# Fitting a nanobody to a streptococcal acetyltransferase

How does a protein grip a surface that water already suits so well? This site on a GNAT domain acetyltransferase from Streptococcus pairs an aspartate-rich loop with a helix bearing arginine and leucine. Covering charged groups means displacing their water, a cost that a binder must repay through packing and polar contacts.

The target sequence is: MVTITFDKSQNRSVAHDMTTEIGECTFVAKGNVWTINHTFVDKAYGGQGIARQLVDKIADHARLEGIKLAATCPYVVNLFDKTSDFDDVLAD

The starting binder is a nanobody (VHH) of 116 residues: QLQLVESGGGLVQAGGSLRLSCTASGSVFAMGWFRQGPGKEREFVAYIRVGDGSTYYADSVKGRFTISRDNAKNTLYLQMNSLKSEDTAVYYCAAASDRSKGYGVWGKGTRVTVSS

Computed backbone of the complex, before any changes:
């Protein structure tokens, strides 16, 4: 069972299978903007929507904290381009 | 200064329905519902973008909750169906006043209790 958690102290969301870390999504915080710069999911766990869940977790916390999101990571840049799910918090 | 006033909370049996309302006193870019259950952190429920009506829901409420907005009344709604005890929370309306801002305006909340 994969769980997704938010770790503000490390500026990332993290995916675990039990005690094993199998993915992460990291950001750099500057002012009122978090810029997502890295997304990783272990190849053994590919195709399960974990990368999307990692981004969703960051977005949930950005909403709660009044933060806007930007991206430099190619996966997230493409995700933000192809869906309106994050439009309430996208930085311009 | 933008203000948000929620209403419609109450006590309801599991499996029941409830409709929450939130009236905004001024212009908004996006509005959403958030909730905080007993002993839990506040969490996102749903949002609607005022300009194009785009909606998005947390996975825990998809298929059961519907967010909508009456633009003429400047009022946000949350229709909550098939309620579960896990939906027990104080529900907060929140708004981003323009595109450049995050959710910075919050209502005082309305309590929903789902009895089993």
């Amino acid at each position: 069972m994969v769980t997704i958690t938010f770790d503000k102290s490390q500026n990332r969301s993290v995916a675990h299978d039990m005690t094993t870390e199998i993915g992460e999504c990291t950001f750099v915080a500057k002012g009122n903007v978090w810029t997502i710069n890295h997304t990783f999911v272990d190849k053994a766990y590919g195709g399960q929507g974990i990368a999307r869940q990692l981004v969703d977790k960051i977005a949930d916390h950005a909403r709660l904290e009044g933060i806007k999101l930007a991206a430099t990571c190619p996966y997230v840049v493409n995700l933000f381009d192809k869906t309106s799910d994050f439009d309430d918090v996208l930085a311009d | 200064q933008l203000q948000l006033v929620e209403s419609g909370g109450g006590l309801v049996q599991a499996g029941g329905s409830l409709r929450l309302s939130c009236t905004a006193s001024g212009s908004v870019f996006a509005m959403g519902w958030f909730r905080q259950g007993p002993g839990k952190e506040r969490e996102f429920v749903a949002y609607i973008r005022v300009g194009d009506g785009s909606t998005y829901y947390a996975d825990s409420v998809k298929g059961r909750f519907t967010i909508s907005r009456d633009n003429a009344k400047n009022t946000l709604y949350l229709q909550m169906n098939s309620l579960k005890s896990e939906d027990t929370a104080v529900y907060y309306c929140a708004a981003a006043s323009d595109r450049s801002k995050g959710y910075g305006v919050w209502g005082k909340g309305t309590r929903v209790t789902v009895s089993s």

Numbering is sequential along each chain and follows no antibody scheme. Every structure and every effect on binding here is a computational judgment, with nothing measured.

At the start, binder Phe34, Arg42 and Phe44 lie against the target helix at Arg63 and Leu64. Binder Tyr47, Arg49 and Tyr56 face the acidic loop, Tyr103 spans helix and loop, and Arg99 reaches target Lys68 and Asp92. Each variant is made from the baseline, the best design so far, and compared with it.

## Y56F and G102R

What would you expect from applying Y56F and G102R together?

Result: Expect much weaker binding. In the baseline, binder Tyr56 rests against target Asp85, while Gly102, in the third antigen-binding loop (CDR3), grazes target Gly66 and Lys68. The variant has no reliable placement. One substitution removes a hydroxyl and the other adds bulk and charge, but their effects cannot be separated.

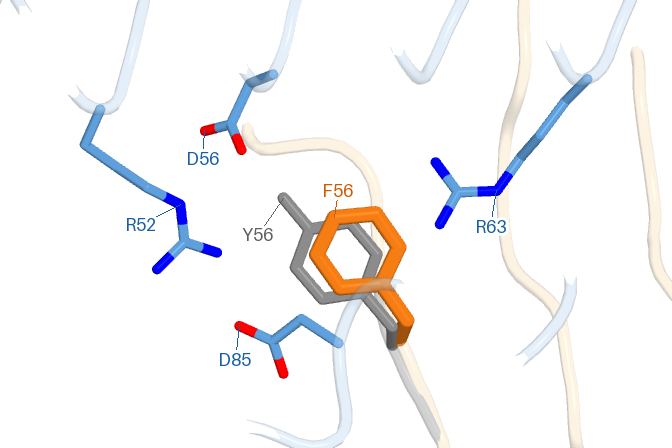
Y56F is overlaid on the baseline pose, with the old side chain gray, the new one orange, and target residues including Arg63 and Asp85 blue. In every panel, a dashed line is a polar contact in that particular model; the text goes by what most predictions agree on, which may be fewer bonds.

## S100K

Is binding preserved, improved or reduced following S100K?

Result: Sharply reduced, in the prediction. Binder Ser100 only brushes target Lys68, and the lysine variant finds no convincing fit. Repulsion between the two lysines is plausible, although so slight an original contact does not explain the size of the loss.

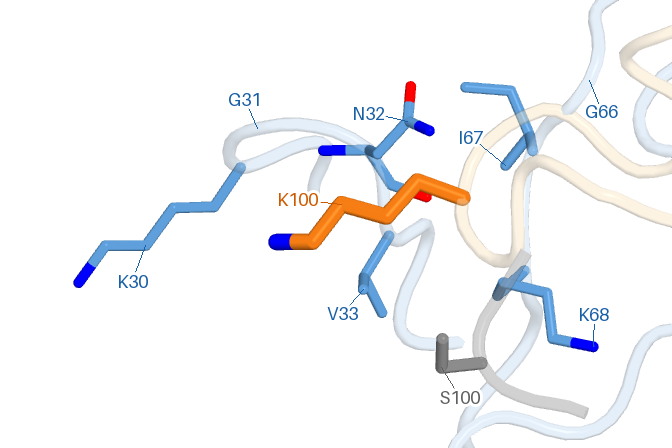
S100K is overlaid on the baseline pose near target Asn32, Gly66 and Lys68.

## G102P and Y103R

If you try G102P with Y103R, what do you anticipate?

Result: A steep predicted decline. Binder Tyr103 lies against target Arg63, Asp88 and Val89 and hydrogen bonds to Asp88. Arginine removes that ring while proline restricts the neighboring backbone. Either could explain why no dependable complex emerges.

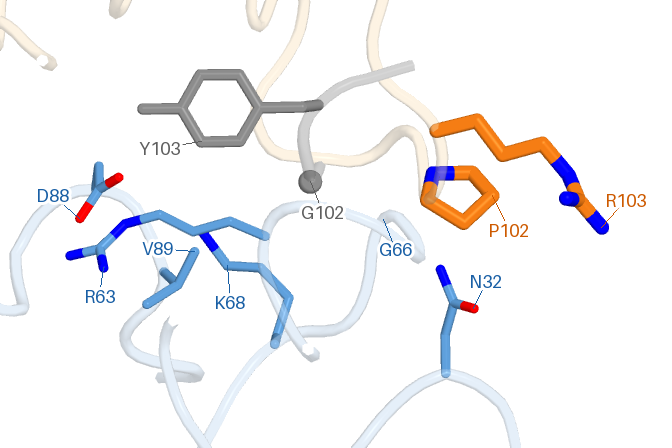
G102P and Y103R are superimposed on the baseline pose beside target Arg63, Gly66, Lys68, Asp88 and Val89.

## F29Y and Y103F

Does combining F29Y with Y103F compromise binding relative to the baseline?

Result: Yes, predicted binding suffers greatly. Binder Phe29, at the fringe of target Asp87 and Asp88, gains a hydroxyl, while binder Tyr103 loses the one that bonds to Asp88. The binding geometry becomes uncertain. The missing bond is a reasonable suspect, but this pair cannot establish it.

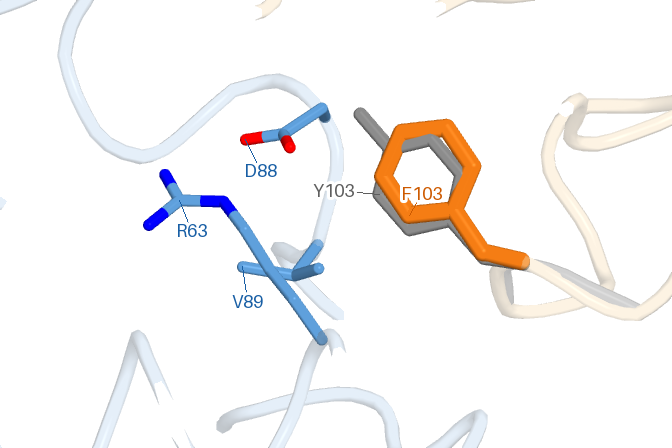
Y103F is overlaid on the baseline pose among target Arg63, Asp88 and Val89.

## R99M

Is R99M a neutral change for binding?

Result: No, it is predicted to be highly detrimental. Binder Arg99 forms a salt bridge with target Asp92 and a backbone hydrogen bond to target Lys68. Methionine retains a long side chain but no charge, and the variant cannot be placed with confidence. Positive charge may matter near this acidic surface.

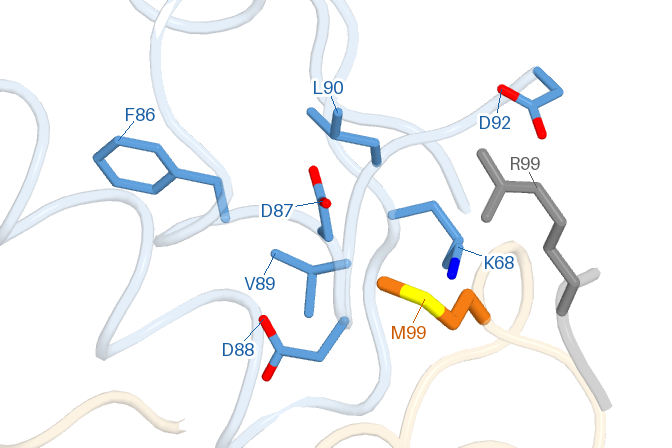
R99M is laid onto the baseline pose near target Lys68, Asp88 and Asp92.

## Y103T

What would you expect if the binder carried Y103T?

Result: Most likely far weaker binding, with no trustworthy modelled pose. Threonine has a hydroxyl, but its short, branched side chain probably cannot reach target Asp88 or fill the space that tyrosine occupies between target Arg63 and Val89.

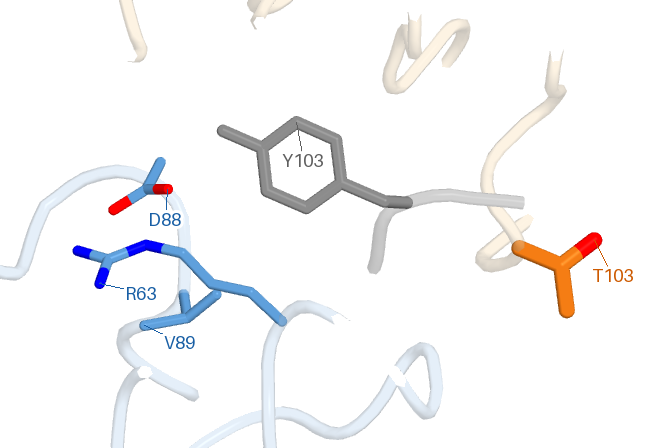
Y103T is overlaid on the baseline pose with target Arg63, Asp88 and Val89.

## Y47E

Does Y47E preserve, improve or reduce binding?

Result: It greatly reduces predicted binding. Tyr47, in the binder's framework, covers target Asp85 and Asp88 and hydrogen bonds to the backbone of target Ser84. With glutamate, no clear arrangement emerges. Replacing a ring with another carboxylate plausibly costs packing and adds repulsion.

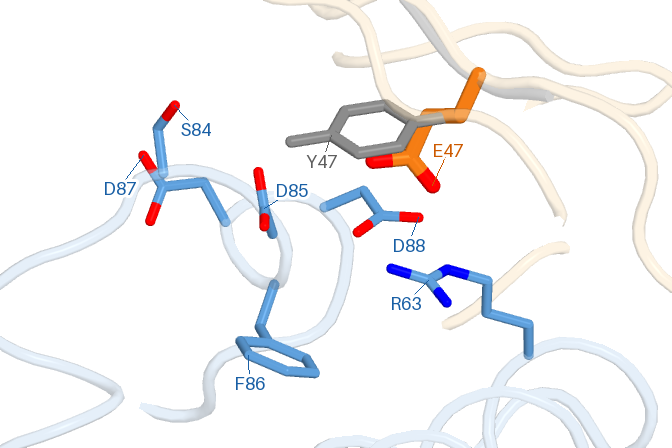
Y47E is superimposed on the baseline pose beside target Ser84, Asp85 and Asp88.

## Y47M

What outcome would you anticipate from Y47M?

Result: A large decline in computed binding. Methionine is uncharged, yet it too leaves the binder without a well-defined position, so repulsion cannot be the whole story. A flexible chain seems a poor replacement for a flat ring against target Asp85 and Asp88, though the hydroxyl is also lost.

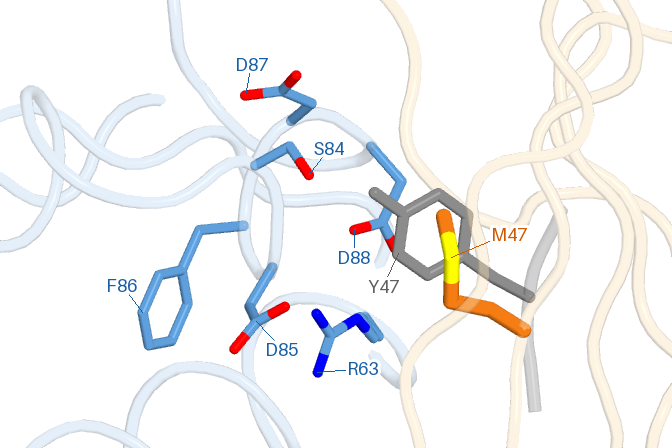
Y47M is shown with target Arg63 and the loop from Ser84 to Asp88.

## Y56H

Does Y56H compromise binding?

Result: No, it is a predicted improvement, and it becomes the baseline. Binder His56 sits against target Asp85 as tyrosine does, and its smaller, polar ring may suit that carboxylate better. Elsewhere, binder Phe29 settles onto target Asp88, while binder Arg99 loses its salt bridge with target Asp92. That particular bridge therefore appears dispensable.

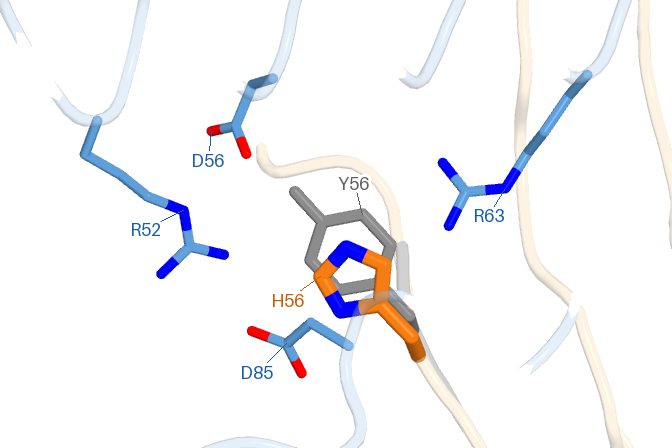
Y56H is shown with target Arg52, Asp56, Arg63 and Asp85.

## H56Y and G104P

Is the pairing of H56Y and G104P neutral?

Result: No, it is strongly detrimental in the prediction, and the pose becomes unreliable. Restoring tyrosine beside target Asp85 undoes the previous gain. Binder Gly104 has no consistent target contact, but proline there could distort CDR3 next to Tyr103. Its share of the loss is unknown, and His56 stays.

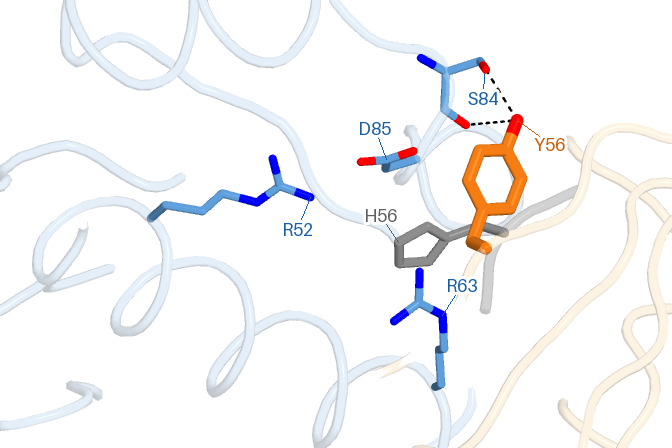
H56Y appears beside target Arg52, Arg63, Ser84 and Asp85.

## Y47F

What would you expect on applying Y47F?

Result: Expect much stronger binding, and Phe47 joins His56 in the baseline. Binder Tyr47, by now hydrogen bonded to the target backbone at Ser84 and Asp87, gives up those bonds. Phenylalanine keeps the packing against target Asp85 and Asp88 and adds Arg63. Binder Arg99 regains its bridge to target Asp92, while binder Arg49 loses its bridge to target Asp87.

Set beside glutamate and methionine, this suggests that the ring is what matters. The hydroxyl's bonds may not repay the cost of taking it out of water.

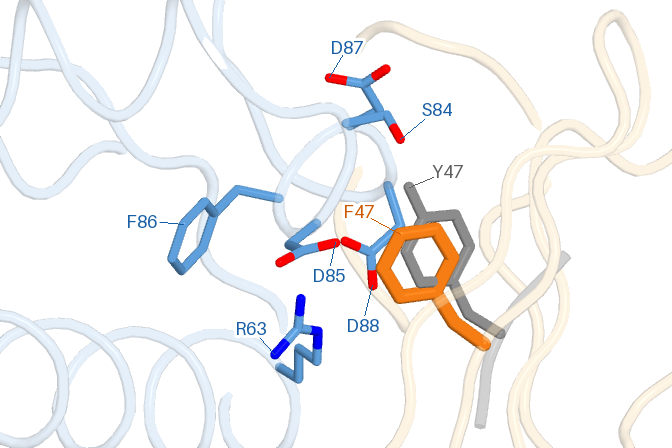
Y47F is shown among target Arg63, Ser84, Asp85, Asp87 and Asp88.

## R49N and R99Y

Is binding preserved, improved or reduced after R49N and R99Y?

Result: Heavily reduced, as modelled. In the baseline, binder Arg49 leans on target Asp87, and binder Arg99 engages target Lys68 and Asp92. The variant has no credible fit. Removing two positive charges opposite an acidic surface is a likely cause, though neither substitution is isolated.

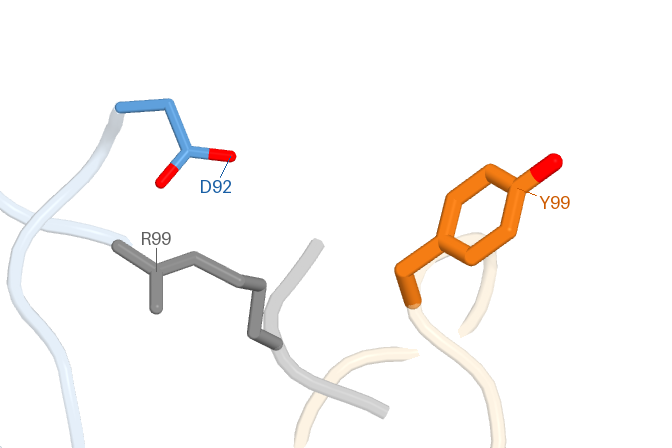
R99Y is overlaid on the baseline pose near target Asp92.

## K101Q

If you try K101Q, what outcome do you anticipate?

Result: Essentially no change in predicted binding. Lysine and glutamine at binder position 101 both merely skim target Lys68, so this charge seems to contribute little either way. The baseline keeps Lys101.

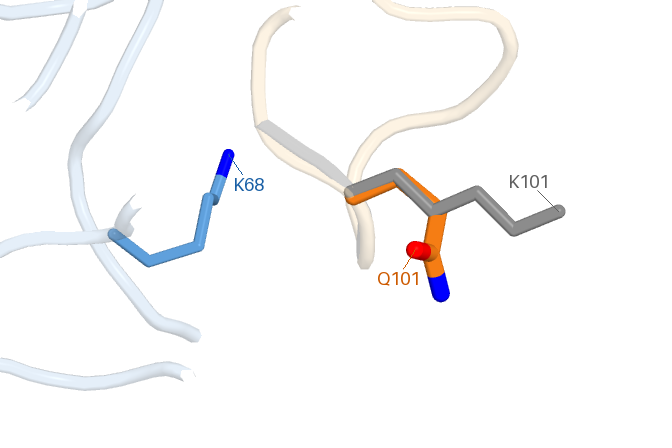
K101Q is shown beside target Lys68.

## G102Y

Does G102Y compromise binding relative to the baseline?

Result: Yes, severely, according to the prediction. Binder Gly102 lightly touches target Gly66, Ile67 and Lys68, and with tyrosine the complex is poorly defined. There may be no room for a ring, or CDR3 may need a backbone shape that glycine adopts most easily.

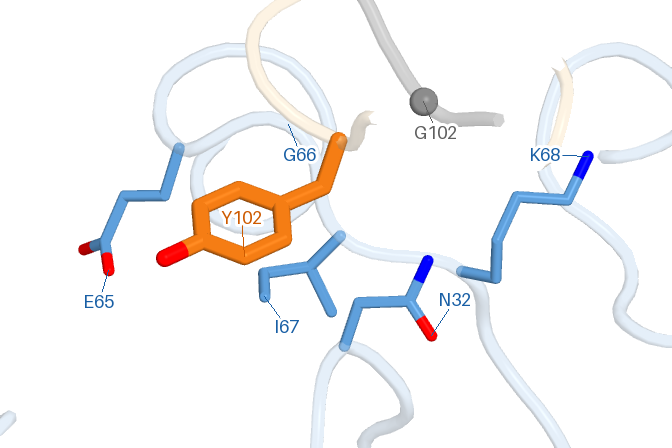
G102Y is laid onto the baseline pose near target Gly66, Ile67 and Lys68.

## Y103F

Is Y103F neutral on its own?

Result: No, it is very damaging to predicted binding. Phenylalanine keeps the ring but cannot hydrogen bond to target Asp88, and no secure pose remains. This variant isolates the hydroxyl of binder Tyr103. The same deletion that helps at binder position 47 hurts here, so each hydrogen bond has to be judged in its setting.

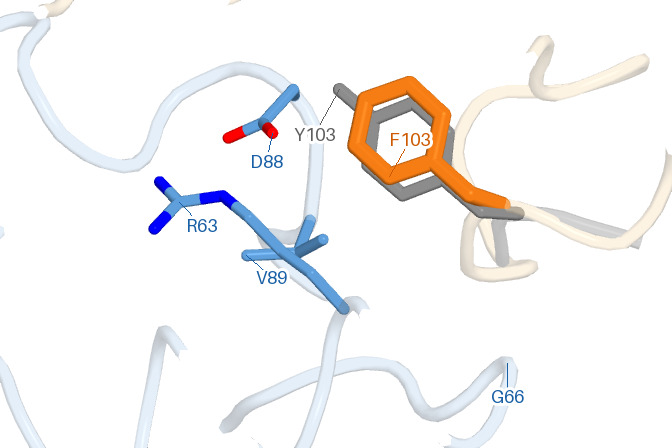
Y103F is superimposed on the baseline pose with target Arg63, Gly66, Asp88 and Val89.

## G102S

What would you expect from G102S?

Result: Expect far weaker binding. Even serine leaves the binder's placement in doubt, which glycine's faint contacts with target Gly66 to Lys68 do not explain. Since small and large replacements both fare badly, backbone geometry or very tight clearance is the likely constraint.

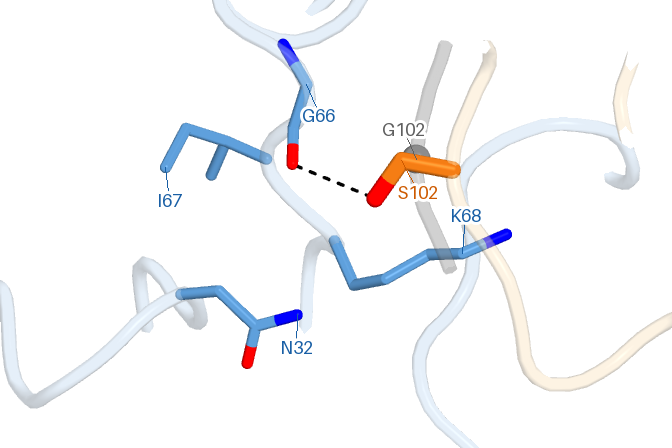
G102S appears with target Asn32, Gly66, Ile67 and Lys68.

## A30V and S54P

Do A30V and S54P together preserve, improve or reduce binding?

Result: They improve predicted binding, and both enter the baseline. Binder Val30 meets target Asp88 as alanine does, while Pro54 presses against target Ser84 and Asp87, which serine scarcely reaches.

The surroundings of target Asp87 also change: binder Phe47 now contacts it, Arg49 recovers its salt bridge, and the negative charge of Asp52 is no longer close. Binder Phe29 loses its packing against target Asp88, as does binder Phe47 against target Arg63. A better fit around the acidic loop may explain the gain, but neither substitution earns the credit alone.

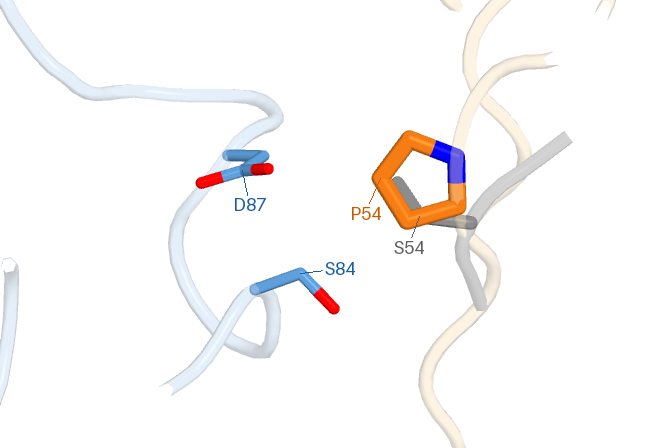
S54P is shown with target Ser84 and Asp87.

## Y103R

What would you anticipate from Y103R alone?

Result: A major predicted decline, with no reliable pose. Arginine might seem a natural partner for target Asp88, but it would also lie near the positive target Arg63. As with threonine and phenylalanine, the likely problem is losing tyrosine's combination of ring and hydroxyl.

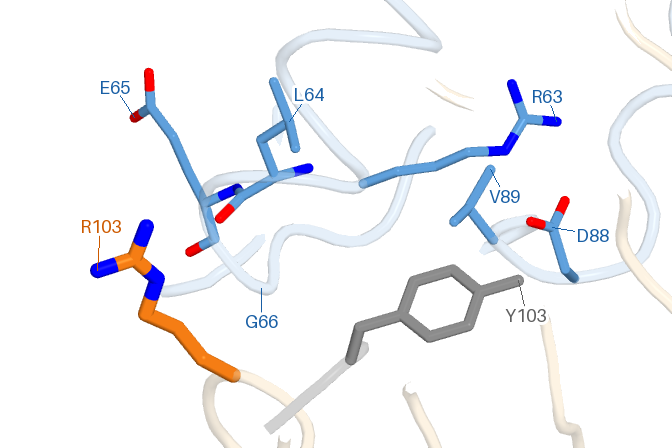
Y103R is overlaid on the baseline pose near target Arg63, Asp88 and Val89.

## F47N

Does F47N compromise binding?

Result: Yes, computed binding falls a long way. Binder Phe47 covers target Asp85, Asp87 and Asp88, whereas asparagine keeps only Asp88, to which it adds a hydrogen bond. Binder Pro54 also loses its packing against target Ser84 and Asp87. The new bond apparently cannot replace a broad aromatic face, and Phe47 stays.

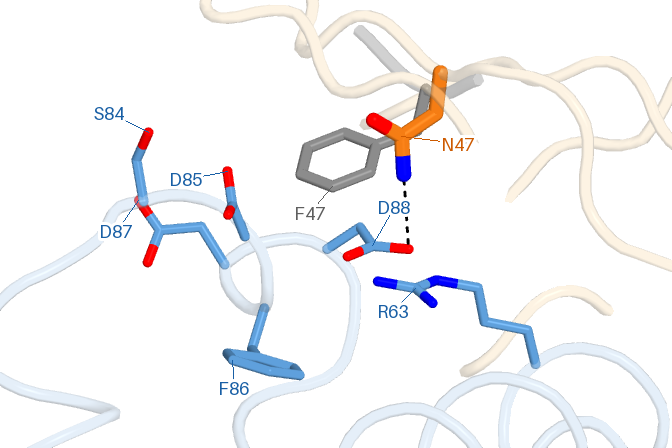
F47N is shown with target Arg63 and the loop from Ser84 to Asp88.

## What this target wants from a binder

The best design overall carries A30V, Y47F, S54P and Y56H. Its interface is modelled with confidence, and it is predicted to bind far better than the start.

Its sequence is: QLQLVESGGGLVQAGGSLRLSCTASGSVFVMGWFRQGPGKEREFVAFIRVGDGPTHYADSVKGRFTISRDNAKNTLYLQMNSLKSEDTAVYYCAAASDRSKGYGVWGKGTRVTVSS

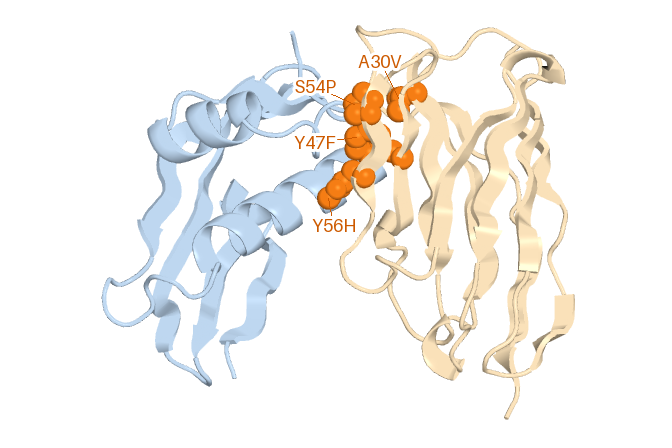
The final complex shows the target in pale blue and the binder in pale orange, with side chains that differ from the start as orange spheres.

The predictions favor two distinct aromatic residues on the binder. Position 47 does best with phenylalanine spread across the acidic loop, while position 103 needs tyrosine, its ring against target Arg63 and Val89 and its hydroxyl bonded to target Asp88.

Around them, the predictions favor binder His56, which hydrogen bonds to target Asp85 in the final model, and Val30 with Pro54 as a pair. They also support keeping binder Arg49, bridged to target Asp87, and binder Arg99, whose final contact is a backbone hydrogen bond to target Lys68, though only Arg99 is tested alone. Binder Phe34, Arg42, Phe44 and Trp106 cover the target helix, but no variant probes their preferences.

On the same computed evidence, avoid losing the ring at binder position 47 or the hydroxyl at 103, replacing Arg99, putting lysine at 100, or giving Gly102 a side chain. Although this surface is highly charged, its predicted preference is for close packing with a few well-placed polar groups.